Designing a minibinder against a bacterial DUF1844 protein

The target is a DUF1844 domain-containing protein from bacteria, and the sequence used may be just one domain of it.

Target sequence: MSDEQYKKCGDHAGFDPHKVDFSTFVLSLGTSVMMHLGQGPTEAGMEVSLPLARQMIDIIAMLKDKTQGNLDENEQHLIDTLLFDLRLKYIDVCKATPKTTEEKD

Starting binder, 68 residues in two helices: SRLARIEAAIRFERAQFIVGRGMLLRAKAKAAKEGTGAARRYMASIDNLLRQLKENHESRMRYLKSLQ

This is the structural model for those sequences.
């Protein structure tokens, strides 16, 4: 009953979204990380936030753990590659970001 | 305003596509260096993802532009 109503609302959306799969979902999370790291086009207007970027990286890592044993070889390769690259970019951005430090004699 | 919000959504969608395509292309370039059968299958899967990303991007852009 409720599943049928959910499907009917999709018929009226006027937008036919592409098929959802694990790889495209993980990619979408990765693009959000990159945007929070300031790595997107400036016209996008996304707020740069290292804390939000790290949280989303950790979400991707949690998904990798929860899906252990349930990914095909290509899905596994992609999430591993993306997670590695995102962590490296996070570190690069973190090192390039000025910090307030107490410098005392 | 409504028009300003639609224009912002268009800019965001374009940014999502640019960044996502770049991430896939980087992943493919790294796999090309491996030279194995598994790497070739993975590269083929990335080509399929690039196709899907482009088709979804075009569909979302058509929708957003139709709201203007």
């Amino acid at each position: 009953m409720s599943d049928e109503q959910y499907k009917k609302c999709g018929d009226h959306a006027g937008f036919d979204p592409h098929k959802v799969d694990f790889s495209t979902f993980v990619l979408s999370l990765g693009t959000s990380v990159m945007m929070h790291l300031g790595q997107g086009p400036t016209e996008a207007g996304m707020e740069v936030s290292l804390p939000l970027a790290r949280q989303m990286i950790d979400i991707i890592a949690m998904l990798k753990d929860k899906t252990q044993g349930n990914l095909d070889e290509n899905e596994q390769h992609l999430i591993d590659t993306l997670l590695f690259d995102l962590r490296l970019k996070y570190i690069d951005v973190c090192k390039a970001t000025p910090k307030t430090t107490e410098e005392k004699d | 305003s409504r028009l300003a919000r639609i224009e912002a959504a268009i800019r965001f969608e374009r940014a999502q596509f640019i960044v996502g395509r770049g991430m896939l292309l980087r992943a493919k370039a790294k796999a090309a260096k491996e030279g194995t059968g598994a790497a070739r299958r993975y590269m083929a899967s990335i080509d399929n993802l690039l196709r899907q990303l482009k088709e979804n991007h075009e569909s979302r852009m058509r929708y957003l532009k139709s709201l203007q």

The site is mostly helical. It includes a largely nonpolar stretch of the target from L27 to M35, a region around P41 and E43, and a helical face from E73 to D85.

All structures and shifts in binding here come from computation, not measurement. Every change is in the binder, and target residues are marked as such. Each mutant is built from and compared with the parent sequence, the best design up to that point.

1. What do Q16W, E55L and R60F do together? Prediction: they weaken binding. In helix 1, Q16 hydrogen-bonds to target T31, whereas W16 lies against target S28, T31 and S32. Nearby, binder M23 loses several contacts. Positions 55 and 60, in helix 2, have no steady hold on the target before or after. No single change can be blamed.

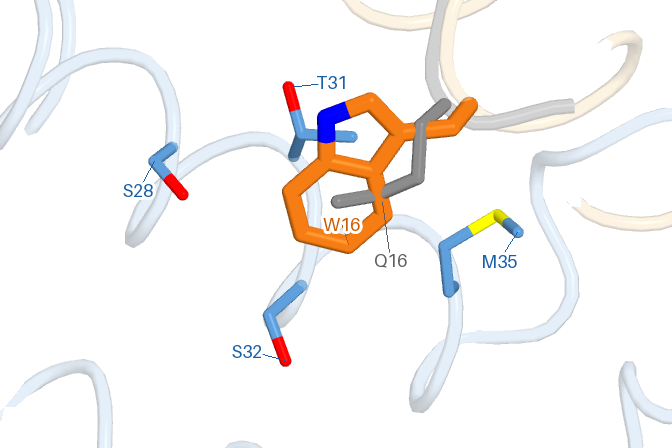
Q16W beside target S28, T31, S32 and M35, with the old side chain gray, the new one orange and target residues blue. In every panel, a dashed line is a polar contact in that particular model; the text follows the consensus of the predictions, so the two can differ.

2. How does a mutant with R14S and V19A fare? Prediction: affinity decreases. V19, in helix 1, rests on target T31 and M34, but the shorter alanine reaches only T31. Binder F12, M23 and Y63 also shed contacts. Position 14 makes no lasting contact in either form, so lost nonpolar packing at 19 is the likelier cause.

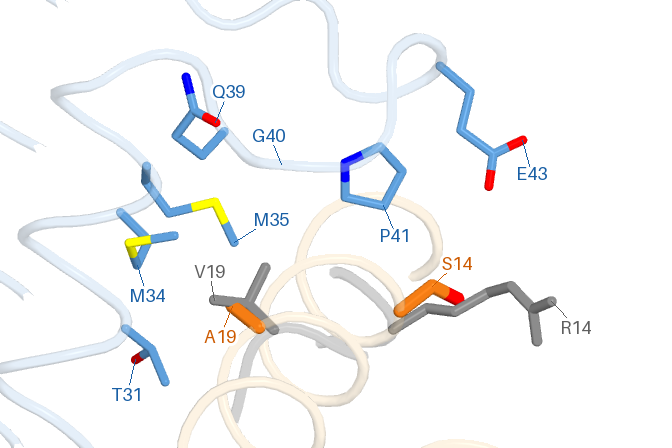
V19A and R14S with target T31, M34, M35 and Q39 to E43.

3. What happens with M23F alone? Prediction: the effect on binding is negative. Flexible M23, in helix 1, nestles among target L27, G30, T31, M34, L82 and L86. Phenylalanine keeps L27 and L82 but gives up the rest for target L78, T81 and D85. The rigid ring probably cannot fit where methionine sits.

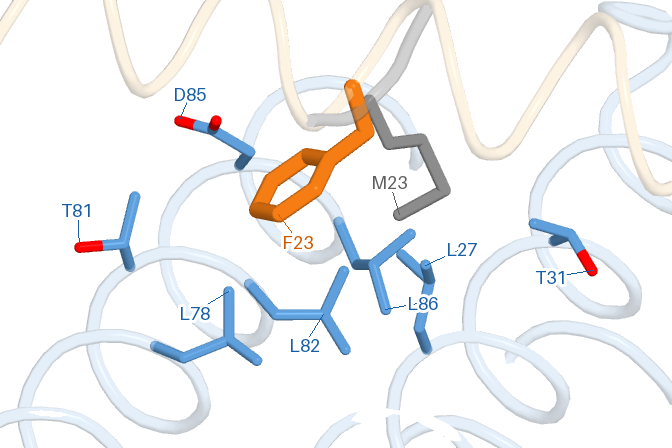
M23F among target L27, T31, L78, T81, L82, D85 and L86.

4. What follows from F12W, Y42I and Q52N? Prediction: affinity is essentially unchanged, and the parent sequence stays. W12 covers target M35 and M46 just as F12 does. In helix 2, Y42 lies on target N74, H77 and L78, while I42 keeps only H77. N52 drops a marginal contact. Either these losses cost little or the larger ring at 12 offsets them.

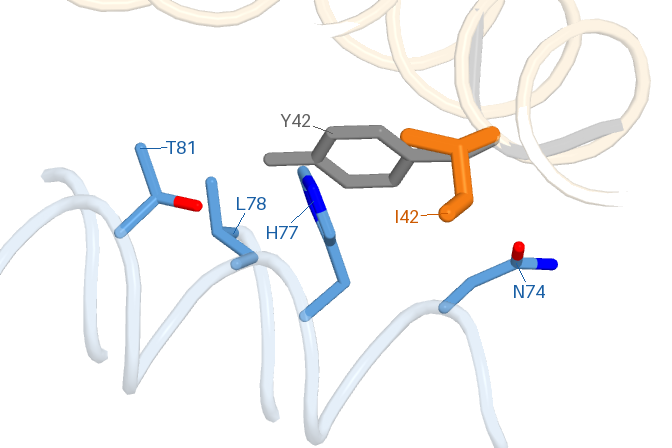
Y42I with target N74, H77, L78 and T81.

5. How does binding respond to I18F and G20F? Prediction: it weakens greatly, and the mutant cannot be placed on the target with confidence. In the parent sequence, I18 leans on target P41, and G20 grazes target L27 and T31. A ring replacing glycine so close to the target may force the helices apart, though I18F could also contribute.

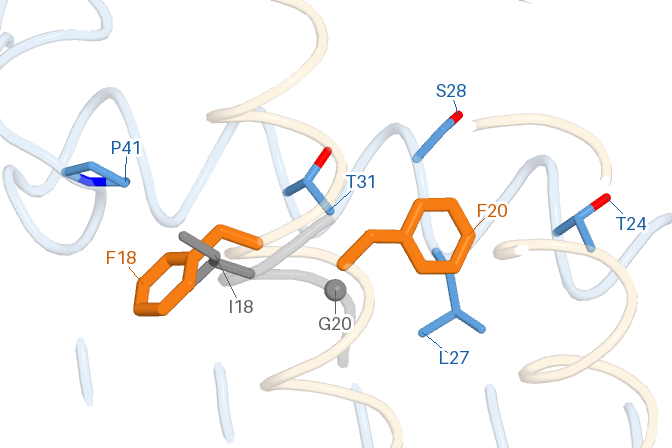
G20F and I18F near target T24, L27, S28, T31 and P41.

6. What does Y42T do by itself? Prediction: affinity falls. Threonine touches target H77 but no longer reaches N74 or L78, suggesting that a small polar side chain covers too little of this face. I42 loses the same contacts in mutant 4 without a net penalty, so its greater hydrophobicity or its companion changes may matter.

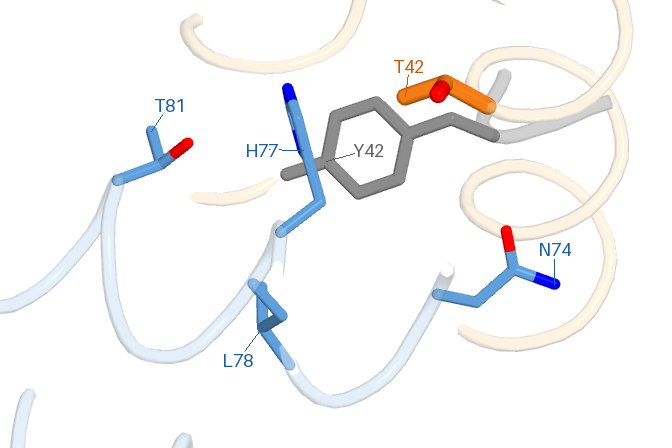
Y42T beside target N74, H77, L78 and T81.

7. What is the effect of A15L, G20V and Y42S? Prediction: it is strongly negative for binding, with no reliable bound arrangement. Leucine and valine add bulk where A15 meets target P41 and G20 skims target L27 and T31. Serine removes the ring from the target H77 face. Crowding, lost coverage or both could be responsible.

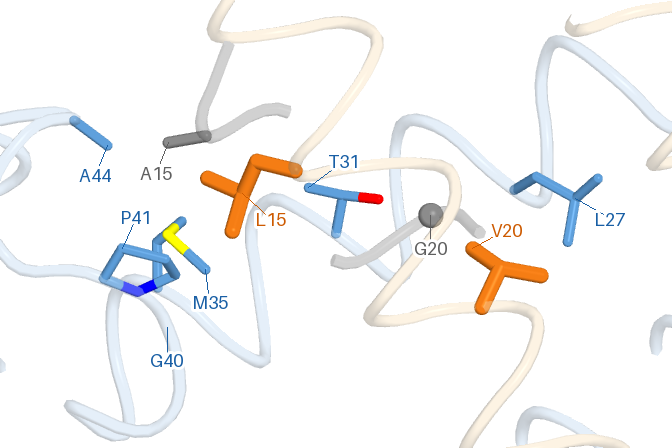
A15L and G20V with target L27, T31, M35, G40, P41 and A44.

8. How do R14Y, V19K and R41H affect the complex? Prediction: affinity drops sharply, and the binder's position becomes uncertain. Lysine brings a charge to where V19 rests on target T31 and M34. Histidine, short and mostly neutral, is a poor substitute for R41 in its salt bridge with target E73. Both are more plausible causes than the change at 14, which has no steady partner.

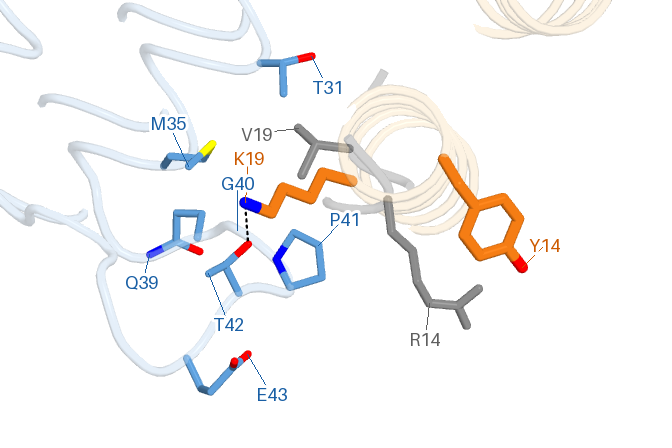
V19K and R14Y near target T31, M35 and Q39 to E43.

9. What comes of Q16E, R26E and Y42W? Prediction: binding weakens. E16 loses the hydrogen bond to target T31. R26E, in helix 1, breaks a salt bridge with target D85 and puts like charges near each other. W42 keeps target H77 and L78 but exchanges N74 for T81. Contacts also shift elsewhere, so the lost polar pairings are only a possible explanation.

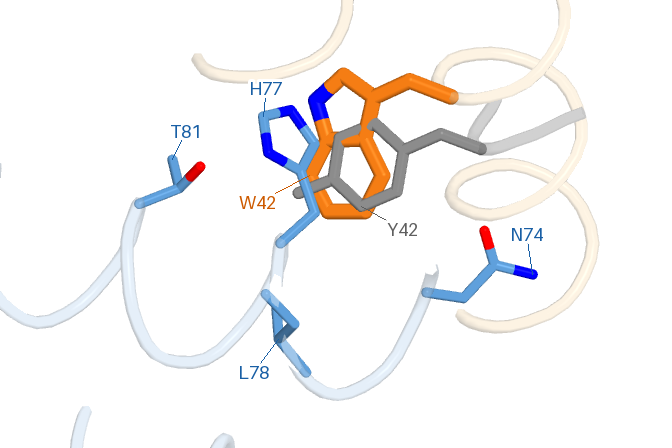
Y42W against target N74, H77, L78 and T81.

10. What do R26K, A27L and Q52R add up to? Prediction: there is no clear change in affinity, so none is kept. K26 only brushes target D85, giving up the salt bridge. However, R52 forms one with target D21, binder L27 settles against target T81, and Y42 gains a hydrogen bond to T81 while leaving target N74. Gains and losses may cancel.

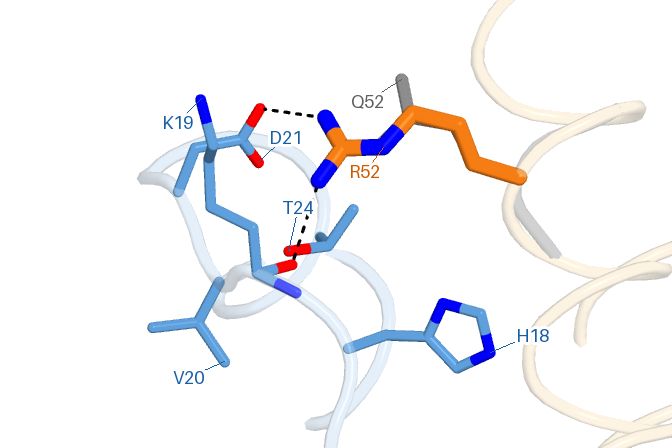
Q52R near target H18, K19, V20, D21 and T24.

11. How does the combination of Q16L, Y42L and S45Q fare? Prediction: binding weakens severely, and no dependable model of the complex emerges. Leucine at 16 cannot hydrogen-bond to target T31. The other changes alter neighbors on helix 2 that both touch target N74, removing a ring and lengthening a small side chain. Their separate costs are unknown.

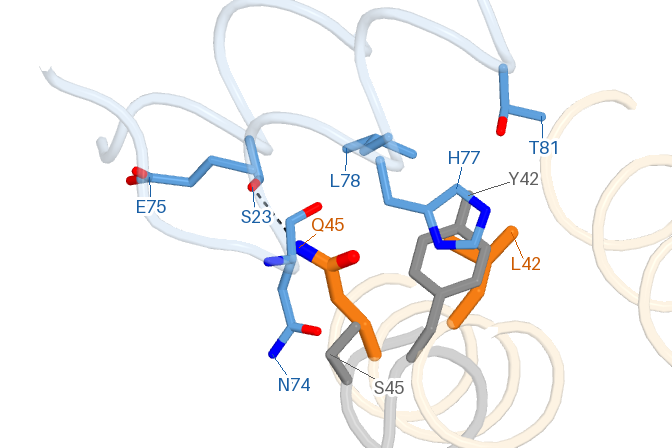
Y42L and S45Q with target S23, N74, E75, H77, L78 and T81.

12. What happens with A15G and M23I? Prediction: affinity increases, and this mutant becomes the parent sequence. G15 only skims target P41, against which alanine packs. I23 holds target L27, G30 and M34, fewer partners than methionine has, and Q16 now packs against target T31 without its hydrogen bond. The contacts do not explain the gain, though more compact side chains may let helix 1 seat better.

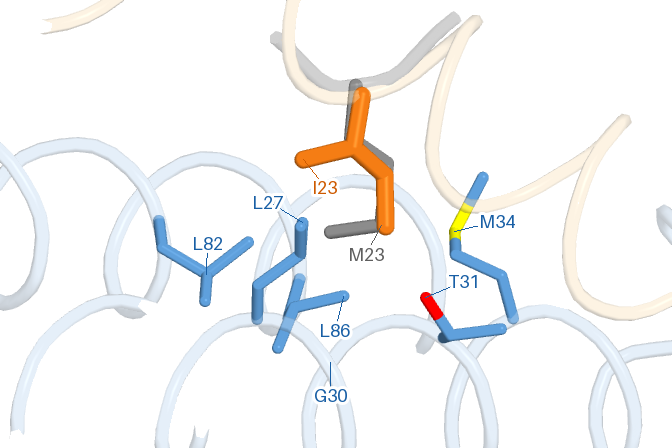
M23I among target L27, G30, T31, M34, L82 and L86.

13. What does V19E do alone? Prediction: it greatly weakens binding. Valine now lies on target T31, M34 and M35. Glutamate keeps T31 but leaves both methionines for target G40. A carboxylate is costly to bury, and this result fits mutants 2 and 8 in suggesting that position 19 needs a nonpolar side chain larger than alanine.

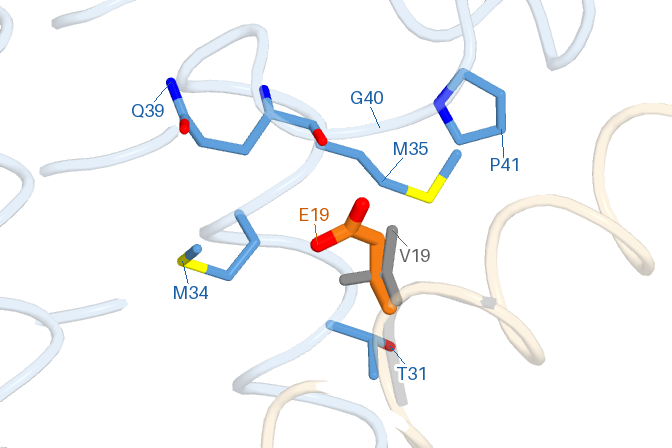
V19E beside target T31, M34, M35, Q39, G40 and P41.

14. What is the effect of Y42F? Prediction: it is positive for binding, and F42 joins the parent sequence. The ring still spans target N74, H77 and L78, and binder R26 gains packing against target D85. Only a hydroxyl is removed, so it may be that this group costs more to withdraw from water than it returns.

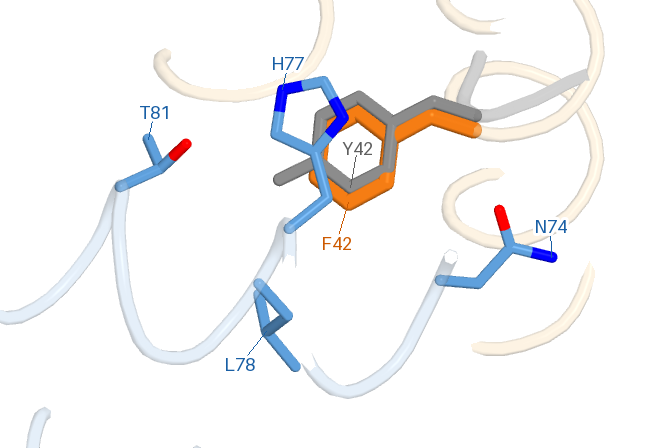
Y42F with target N74, H77, L78 and T81.

15. How do Q16W, G20S and R26K act together? Prediction: they strengthen binding, and all are carried forward. W16 spreads over target S28, T31 and S32, where Q16 touches T31 and M35. S20 adds a hydrogen bond to target T31, while K26 loses the salt bridge with target D85. Q16W also appears in mutant 1, with its lower predicted affinity, so its value may depend on context, perhaps on serine supplying a polar partner for T31.

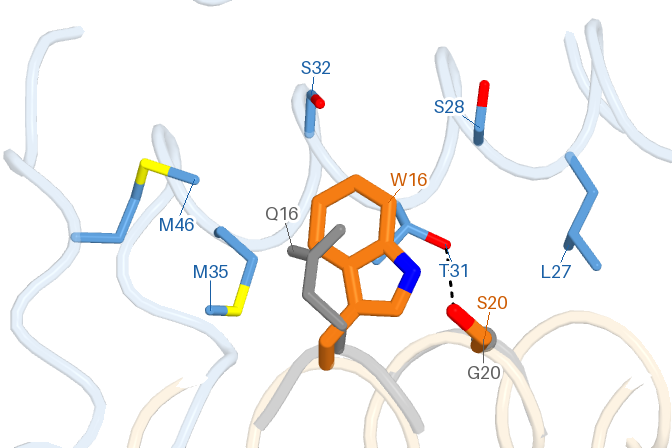
Q16W and G20S with target L27, S28, T31, S32, M35 and M46.

16. What follows from F42L? Prediction: affinity decreases, and phenylalanine stays. Leucine still touches target N74 and H77 but loses target L78 and the backbone hydrogen bond to N74. Since both side chains are nonpolar, the ring's reach and flat shape probably matter.

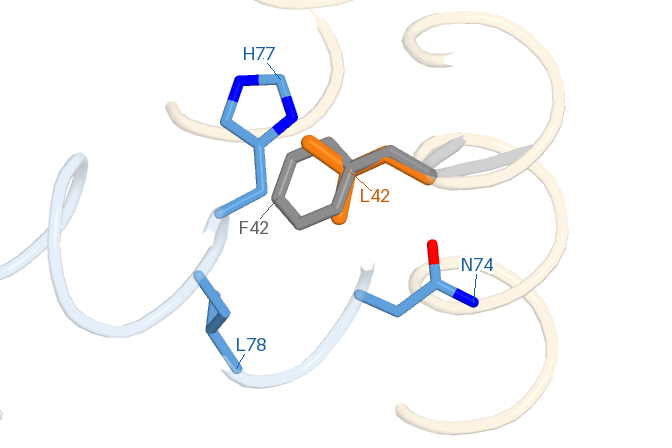
F42L beside target N74, H77 and L78.

The best design is mutant 15, carrying A15G, Q16W, G20S, M23I, R26K and Y42F. Its interface is modelled with confidence, and its predicted affinity is far above that of the starting binder.

Final sequence: SRLARIEAAIRFERGWFIVSRGILLKAKAKAAKEGTGAARRFMASIDNLLRQLKENHESRMRYLKSLQ

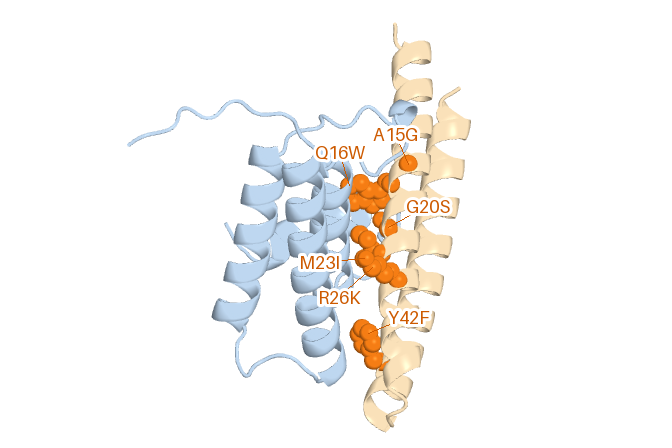
The final complex, with the target pale blue, the binder pale orange and side chains that differ from the start as orange spheres.

What does this target want from a binder? On helix 1, the predictions favor nonpolar packing along target L27 to M35: an aromatic residue at 12, valine at 19 and isoleucine at 23. They favor small residues at 15 and 20, with S20 hydrogen-bonding to target T31 beside W16, although the gains at 15, 16, 20 and 23 come only from combined changes.

On helix 2, they favor phenylalanine at 42, across target N74, H77 and L78. Binder R11 holds target E43, and K30 and R41 pair with target D85 and E73, though none is tested alone. The salt bridge from position 26 appears dispensable.

The predictions argue against charge or alanine at 19, phenylalanine at 23, and threonine or leucine at 42. Less certainly, they also disfavor bulk at 15 or 20.